# Nanobody mutations against a PemK/MazF family toxin

The binder covers a patch of strands and loops, with one helical residue, on a type II toxin-antitoxin system PemK/MazF family toxin from Alphaproteobacteria. The patch mixes prolines and valines with small hydroxyl residues and basic side chains.

Target: MKAYDVIAAQWDVVVLPFPYADRLAEKRRPALVVSNDAFHRATGLTWVVMITSTSQQWPGDTEITDHAACGLPVPSRIRAAKIAVIEASRIIRVAGRLGRDEIVGVRESLATILAADEPTD

Starting nanobody: QVQLVESGGGLVQAGGSLRLSCAASGYTSSIYFMGWYRQAPGKERELVAGIYTDDGKTYYADSVKGRFTISRDNAKNTVYLQMNSLKPEDTAVYYCAALTDDSVLPLYWGQGTQVTVSS

Folding the sequences together gives this model.
Amino acid sequence: MKAYDVIAAQWDVVVLPFPYADRLAEKRRPALVVSNDAFHRATGLTWVVMITSTSQQWPGDTEITDHAACGLPVPSRIRAAKIAVIEASRIIRVAGRLGRDEIVGVRESLATILAADEPTD
Amino acid sequence: QVQLVESGGGLVQAGGSLRLSCAASGYTSSIYFMGWYRQAPGKERELVAGIYTDDGKTYYADSVKGRFTISRDNAKNTVYLQMNSLKPEDTAVYYCAALTDDSVLPLYWGQGTQVTVSS
Repeated sequence: MKAYDVIAAQWDVVVLPFPYADRLAEKRRPALVVSNDAFHRATGLTWVVMITSTSQQWPGDTEITDHAACGLPVPSRIRAAKIAVIEASRIIRVAGRLGRDEIVGVRESLATILAADEPTD
Repeated sequence: QVQLVESGGGLVQAGGSLRLSCAASGYTSSIYFMGWYRQAPGKERELVAGIYTDDGKTYYADSVKGRFTISRDNAKNTVYLQMNSLKPEDTAVYYCAALTDDSVLPLYWGQGTQVTVSS
């Protein structure tokens, strides 16, 4: 049985092709689904934020406390600053699911990024 | 592409020490992370210690902090795991692994080396 339409839900850790085309070679990368299921059904699109294993920390990163439970082999962080849109059909597989504490961290980071600028005096 | 060879495993009494070595060959310039995983019978393989080639940052599982030290000889593309104060719970096959890019997914694995800690 093959999985024609991998069905990814909000907060799934997924494997997908490299969403930024700054290199010619295609690579598989983990990412976190942040868009909700209604959006996926309506558009066929998925919003994802990148997951990285680099040691350098960016503003808005959320540490993954149990990388193995998320299907990841190394310590990893969710990098909300690197958001992308992909067609849902490009998701290769679901690797795991994010835990509650990490979901809270990601939601707070996205809310901060998307908050209205405060008026300047 | 990348080949990893572990050595240094063996039988040791509780409280003893062992030093594992992992030599990398092939396209080693692309390696940015090397780590040691272990797998005890009936358990999942777990990351024990790792080191990043760019800044030298290290990672240790809580169960080994203060007892194990990972280090790297960049000139020889070799990582070492110094294991002190060994406990019977450390008994496992230890695997060296490497990542060659920041995609997190393509791990290269060694063949494993047995560490047995007797009480």

All structures and binding changes here are computed by a model that predicts the interface, and none is measured. Each variant is built on the reference, the best design so far. Mutations are always in the binder, which is numbered sequentially rather than by an antibody scheme.

## Tyr52His + Ser103Asp

Our model suggests that Tyr52His + Ser103Asp improves recognition of the target. In CDR2, histidine keeps tyrosine's hydrogen bond to the backbone of target Ser53 and its packing on target Ser55. In CDR3, Ser103 bonds to the backbone of target Arg28 and rests on Arg29, whereas aspartate finds no steady partner. Binder Asp101 also loses its salt bridge to target Lys27.

The contacts do not explain the gain, though extra negative charge may suit this basic stretch. Both mutations enter the reference.

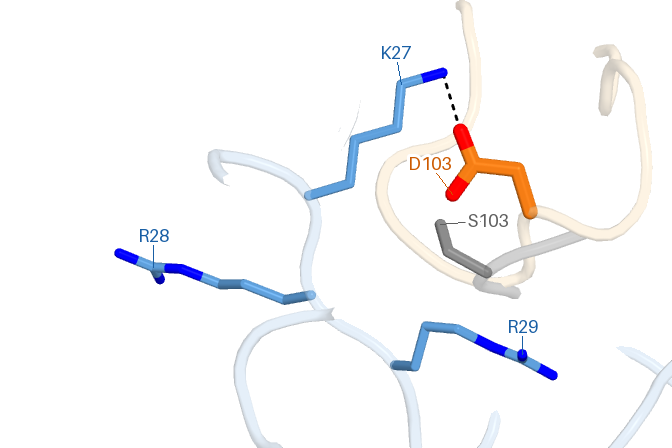
Ser103Asp near target Lys27, Arg28 and Arg29, with the old side chain gray, the new one orange and target residues blue. Here and below, any dashes link polar atoms that lie close in one sampled model; a bond that most other predictions lack is treated as absent in the text.

## His52Phe

With His52Phe, predicted affinity falls. Phenylalanine cannot make histidine's hydrogen bond and only grazes target Ser53. The pose shifts, and binder Tyr32 leaves target Thr54. This suggests that position 52 benefits from a polar group. The reference stands.

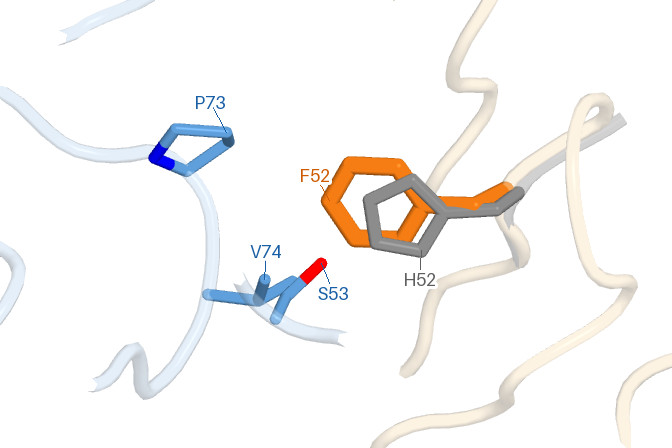
His52Phe with target Ser53, Pro73 and Val74, the old binder overlaid on the new pose.

## Tyr32Trp + Tyr59Leu

In simulations, Tyr32Trp + Tyr59Leu is predicted to bind far less favorably than the reference. Tyr32 in CDR1 normally hydrogen-bonds to target Ser53 and lies against Ser53 and Thr54, while Tyr59 in CDR2 covers target His67 and Pro75. The model cannot place the variant reliably, so either the bulkier tryptophan or the loss of a ring at 59 could be responsible. Neither is kept.

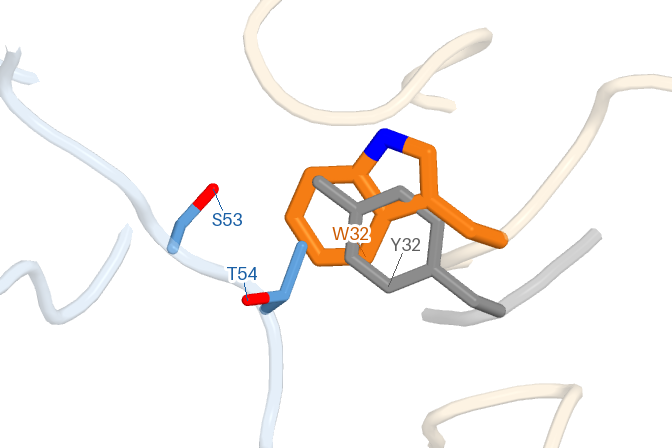
Tyr32Trp beside target Ser53 and Thr54.

## Asp55Tyr + Asp103Glu

Set against the reference, Asp55Tyr + Asp103Glu has far weaker predicted binding. A large ring replaces the CDR2 aspartate that hydrogen-bonds to target Ser55, and the unpartnered acid at 103 grows by one carbon. No dependable pose emerges to show which matters, and both are dropped.

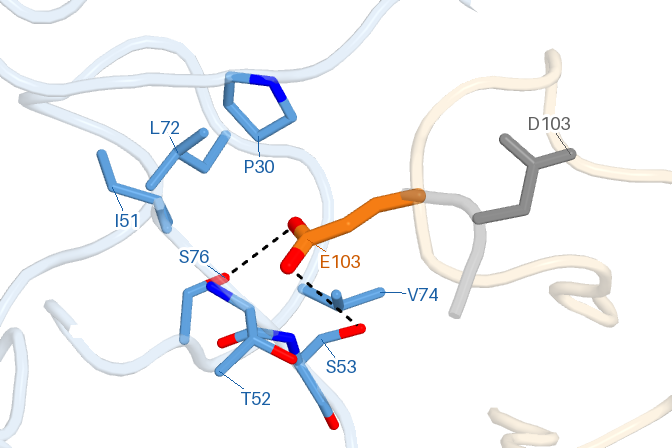
Asp103Glu with target residues including Pro30, Thr52, Ser53 and Val74.

## Asp103Tyr + Leu105Gln

Asp103Tyr + Leu105Gln is predicted to bind more loosely than the reference. It removes a charge with no steady contact at 103 and puts an amide where CDR3 Leu105 meets target Val15 and Pro73. A polar group plausibly suits those nonpolar neighbors poorly, but the pose is uncertain. The pair is discarded.

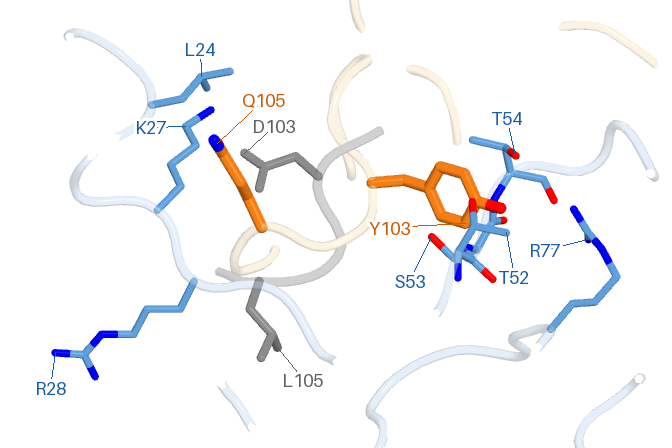
Asp103Tyr + Leu105Gln overlaid on the earlier pose, with target residues including Lys27, Arg28 and Thr52.

## Asp55Glu + Leu107Arg

The model suggests that Asp55Glu + Leu107Arg hinders recognition. Glutamate lengthens the side chain that bonds to target Ser55, and arginine brings a charge to the CDR3 position that rests on target Pro73. Either could disturb the fit, but there is no trustworthy pose to inspect. The reference is unchanged.

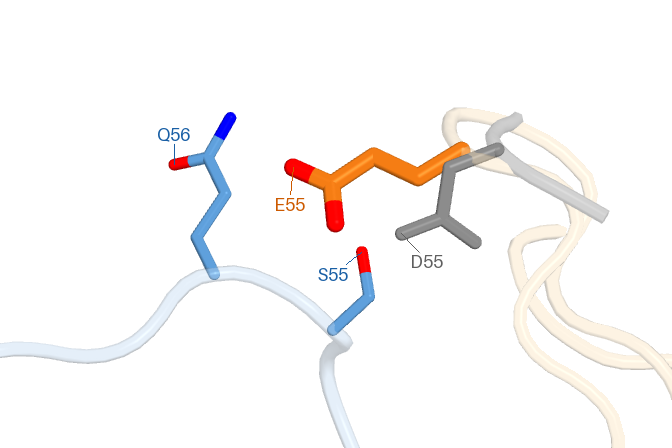
Asp55Glu near target Ser55 and Gln56.

## Asp55Asn + Leu105Phe

With Asp55Asn + Leu105Phe, predicted affinity rises. Asn55 gives up the hydrogen bond and only brushes target Ser55. Phe105 keeps leucine's contacts with target Val15 and Pro73 and adds Arg28 and Pro30. Binder Leu47 and Val104 reach target Val74, and binder Asp101 regains target Lys27, while binder Leu107 leaves target Pro73.

The broad ring filling a largely nonpolar site is a plausible explanation, although neither mutation is tested alone. Both are carried forward.

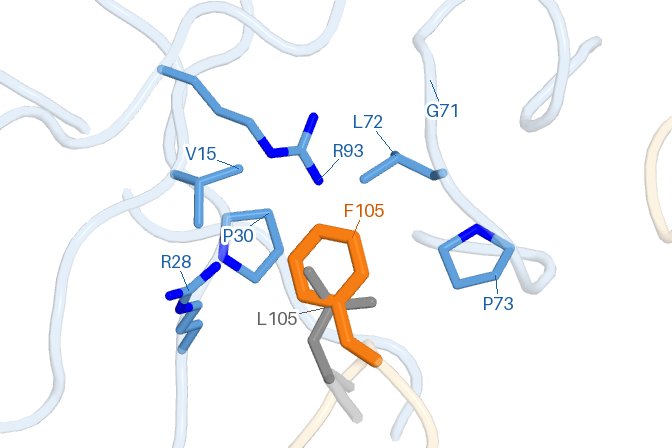
Leu105Phe among target residues including Val15, Arg28, Pro30 and Pro73.

## Leu99Phe + Tyr108Trp

In simulations, Leu99Phe + Tyr108Trp is predicted to bind less favorably than the new reference. Both CDR3 side chains grow without gaining partners: position 99 still touches target Val74, and 108 still has no lasting contact. Packing on target Lys27 passes from binder Asp103 to Asp101. These small changes do not explain the loss, and neither mutation stays.

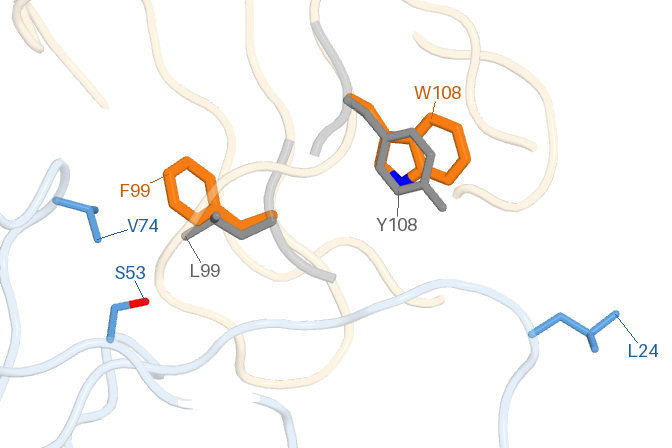
Leu99Phe + Tyr108Trp with target Leu24, Ser53 and Val74.

## Asp102Asn + Phe105Ile

Compared with the reference, Asp102Asn + Phe105Ile has far poorer modelled binding. CDR3 Asp102 forms a salt bridge with target Arg29 and a hydrogen bond with target Thr52; neutral asparagine loses both and lies against target Thr54. Ile105 loses target Val15 and Pro30 and hardly reaches Arg28 and Pro73. Binder Tyr37 stops packing on target Pro73, though binder Asn55 bonds to target Ser55.

Losing the charge and losing the ring probably both cost something. The variant is set aside.

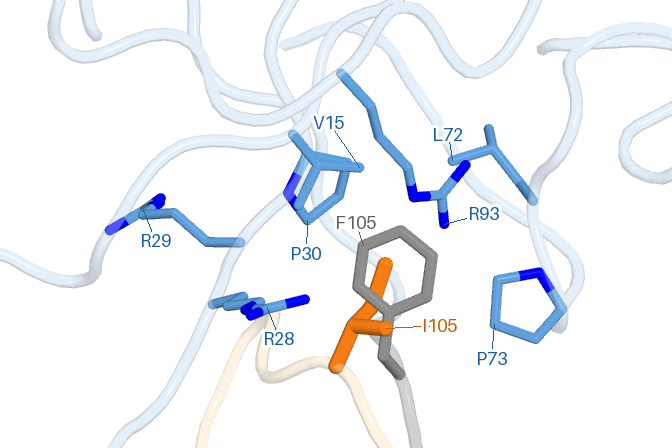
Phe105Ile with target residues including Val15, Arg28, Pro30 and Pro73.

## Thr100Ile

Thr100Ile is predicted to bind more tightly than the reference. Neither residue at this CDR3 position touches the target consistently. Nearby, binder Asp102 takes over the salt bridge to target Lys27 from Asp101 and loses its bond to target Thr52, and binder Val104 leaves target Val74. The effect appears indirect, perhaps through the shape of the loop. Ile100 joins the reference.

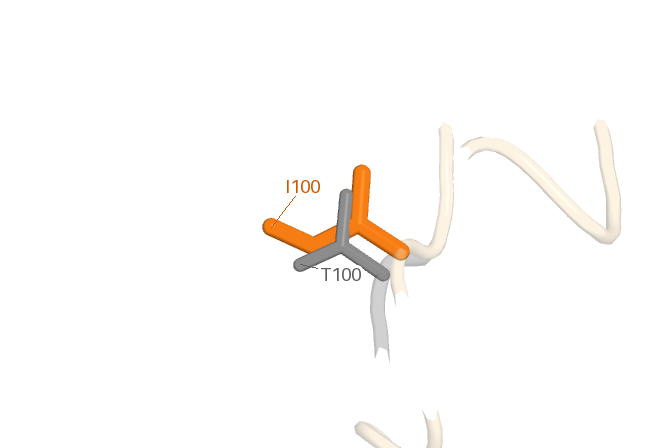
Thr100Ile, with no target residue close enough to draw.

## Tyr32Ala + Phe33Thr

Our model suggests that Tyr32Ala + Phe33Thr weakens recognition. The two small CDR1 side chains lose the contacts that the rings make with target Ser53, Thr54 and Val74. Framework Tyr37 also loses its hydrogen bond to the backbone of target Pro73. New bonds from binder Asn55 to target Ser55 and from the binder's Asp102 backbone to target Thr52 apparently do not compensate. Both rings stay.

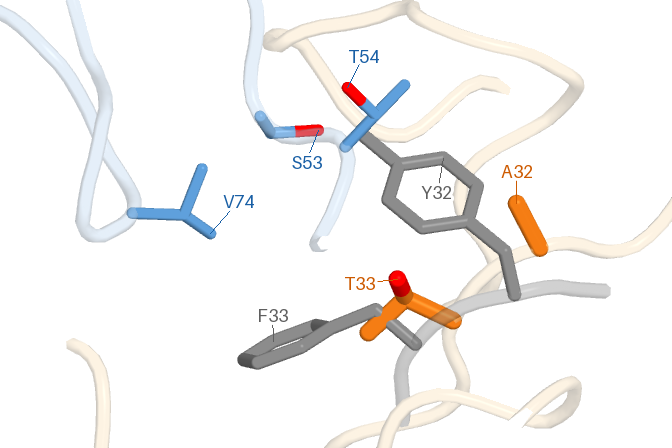
Tyr32Ala + Phe33Thr facing target Ser53, Thr54 and Val74.

## Tyr32Asn + Val104Ile

With Tyr32Asn + Val104Ile, predicted affinity drops sharply. Asparagine is polar but short, and it keeps none of tyrosine's contacts with target Ser53 and Thr54. In CDR3, Val104 sits on target Pro30 and Thr52; isoleucine keeps Pro30 and trades Thr52 for Ser53, Pro73 and Val74. Binder Asp102 loses its salt bridge to target Lys27. Touching more residues does not rescue the variant, which is dropped.

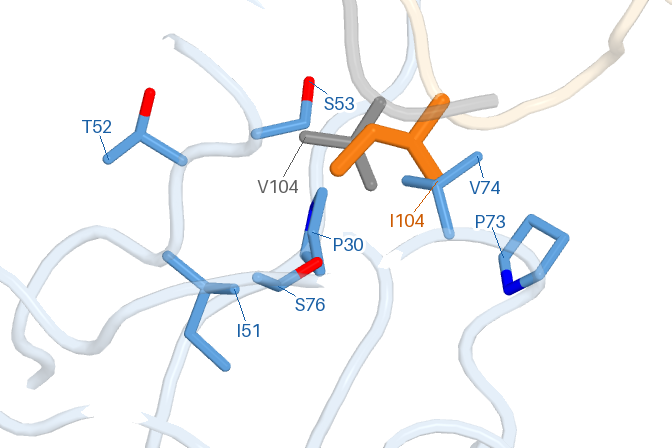
Val104Ile among target residues including Pro30, Thr52, Ser53, Pro73 and Val74.

## Tyr32Ile + Phe33Asp

In simulations, Tyr32Ile + Phe33Asp is predicted to bind far less favorably than the reference. Isoleucine has no hydroxyl to offer target Ser53, and aspartate puts a charge where a ring meets target Val74. Both look like poor chemical matches, but the model settles on no reliable pose. Neither is retained.

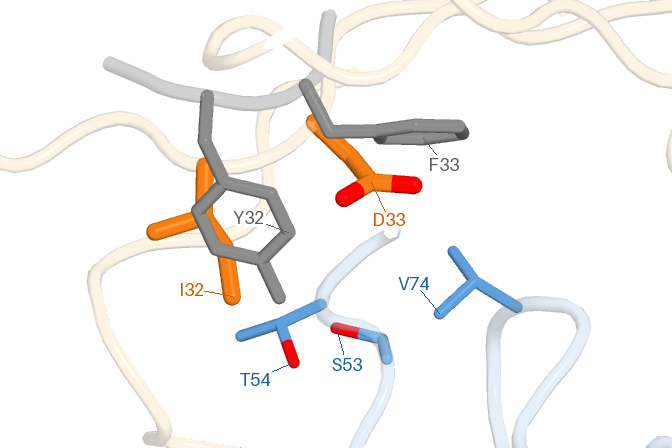
Tyr32Ile + Phe33Asp with target Ser53, Thr54 and Val74.

## His52Phe + Leu99Ala

Set against the reference, His52Phe + Leu99Ala shows far weaker computed binding. Histidine's hydrogen bond, now to target Ser55, gives way to simple packing, and alanine no longer reaches target Val74. Binder Leu47 also leaves that valine, and binder Asp102 loses its salt bridge to target Lys27 and its backbone bond to target Arg29, despite some new packing elsewhere. The result agrees with His52Phe alone, and the shortened side chain at 99 may add to the loss. The reference holds.

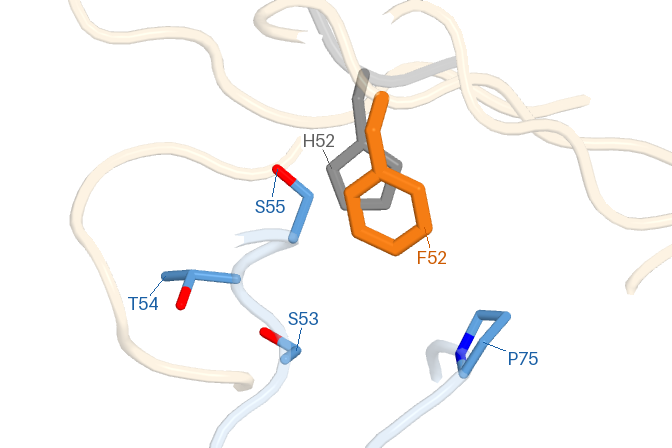
His52Phe beside target Ser53, Thr54, Ser55 and Pro75.

## Tyr32Ile + Phe105Tyr

Tyr32Ile + Phe105Tyr is predicted to bind far more loosely than the reference. Ile32 keeps target Thr54 but loses Ser53. Tyr105 hydrogen-bonds to the backbone of target Gly71 and keeps Pro73, but gives up Val15, Arg28, Arg29 and Pro30. Binder Asp102 again loses target Lys27. The added hydroxyl may draw the ring out of its site, though the change at 32 could also account for the drop. Both are rejected.

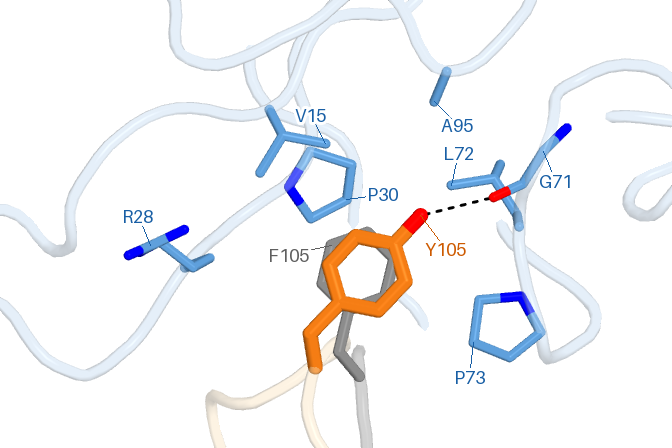
Phe105Tyr with target residues including Val15, Pro30, Gly71 and Pro73.

## Asp102Gln + Val104Tyr

The model suggests that Asp102Gln + Val104Tyr greatly impairs recognition. Glutamine abandons the salt bridges to target Lys27 and Arg29 and rests on target Phe18. Tyr104 keeps target Pro30 and Thr52, spreads over Ser53, Pro73 and Val74, and hydrogen-bonds to Ser76. Framework Tyr37 and Leu47 lose packing on target Pro73 and Val74, and binder Lys57 approaches the like charge of target Arg77. The larger ring may displace other contacts, and it does not offset the lost charge pairing. Neither mutation is kept.

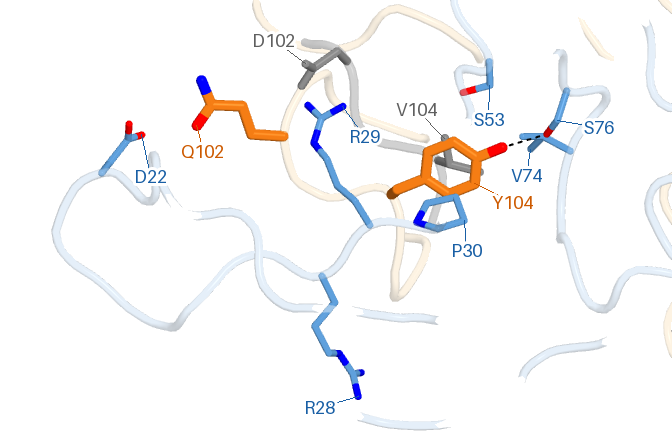
Asp102Gln + Val104Tyr with target residues including Arg29, Pro30, Val74 and Ser76.

## Final design

The best design carries Tyr52His + Asp55Asn + Thr100Ile + Ser103Asp + Leu105Phe. Its predicted binding is far better than that of the start, and its interface is modelled with confidence.

Final nanobody: QVQLVESGGGLVQAGGSLRLSCAASGYTSSIYFMGWYRQAPGKERELVAGIHTDNGKTYYADSVKGRFTISRDNAKNTVYLQMNSLKPEDTAVYYCAALIDDDVFPLYWGQGTQVTVSS

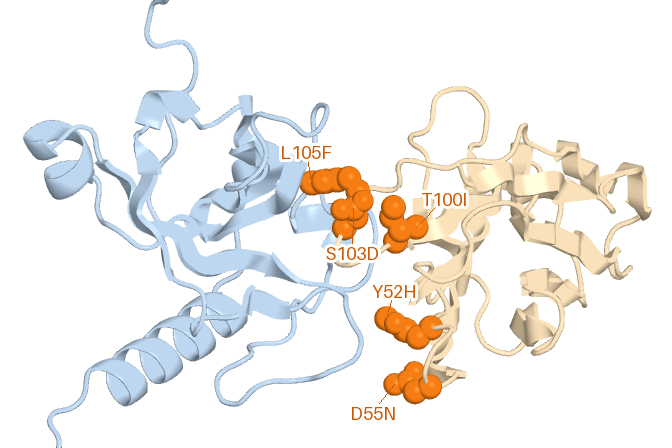
The whole final complex, with the target pale blue, the binder pale orange and the side chains that differ from the start as orange spheres.

## What the predictions favor

On the basic stretch, the predictions favor acids: binder Asp102 pairs with target Lys27 and Arg29, and in the final model Asp103 also pairs with target Lys27. Beside them they favor phenylalanine at 105, spanning target Val15, Arg28, Arg29, Pro30 and Pro73, and a compact valine at 104. Isoleucine is preferred to threonine at 100, without direct contact.

The target's Pro73, Val74 and Pro75 are covered by nonpolar and aromatic side chains: binder Phe33, Tyr37, Leu47, Tyr59, Leu99 and Pro106. Its Ser53 to Ser55 loop takes hydrogen-bonding partners, namely binder Tyr32, His52 and Asp54.

The predictions argue against phenylalanine at 52, replacing Tyr32 or Phe33, neutralizing Asp102, enlarging Val104, and putting a polar or smaller side chain at 105. Only His52Phe and Thr100Ile are tested alone, so the other preferences are inferred from paired mutations.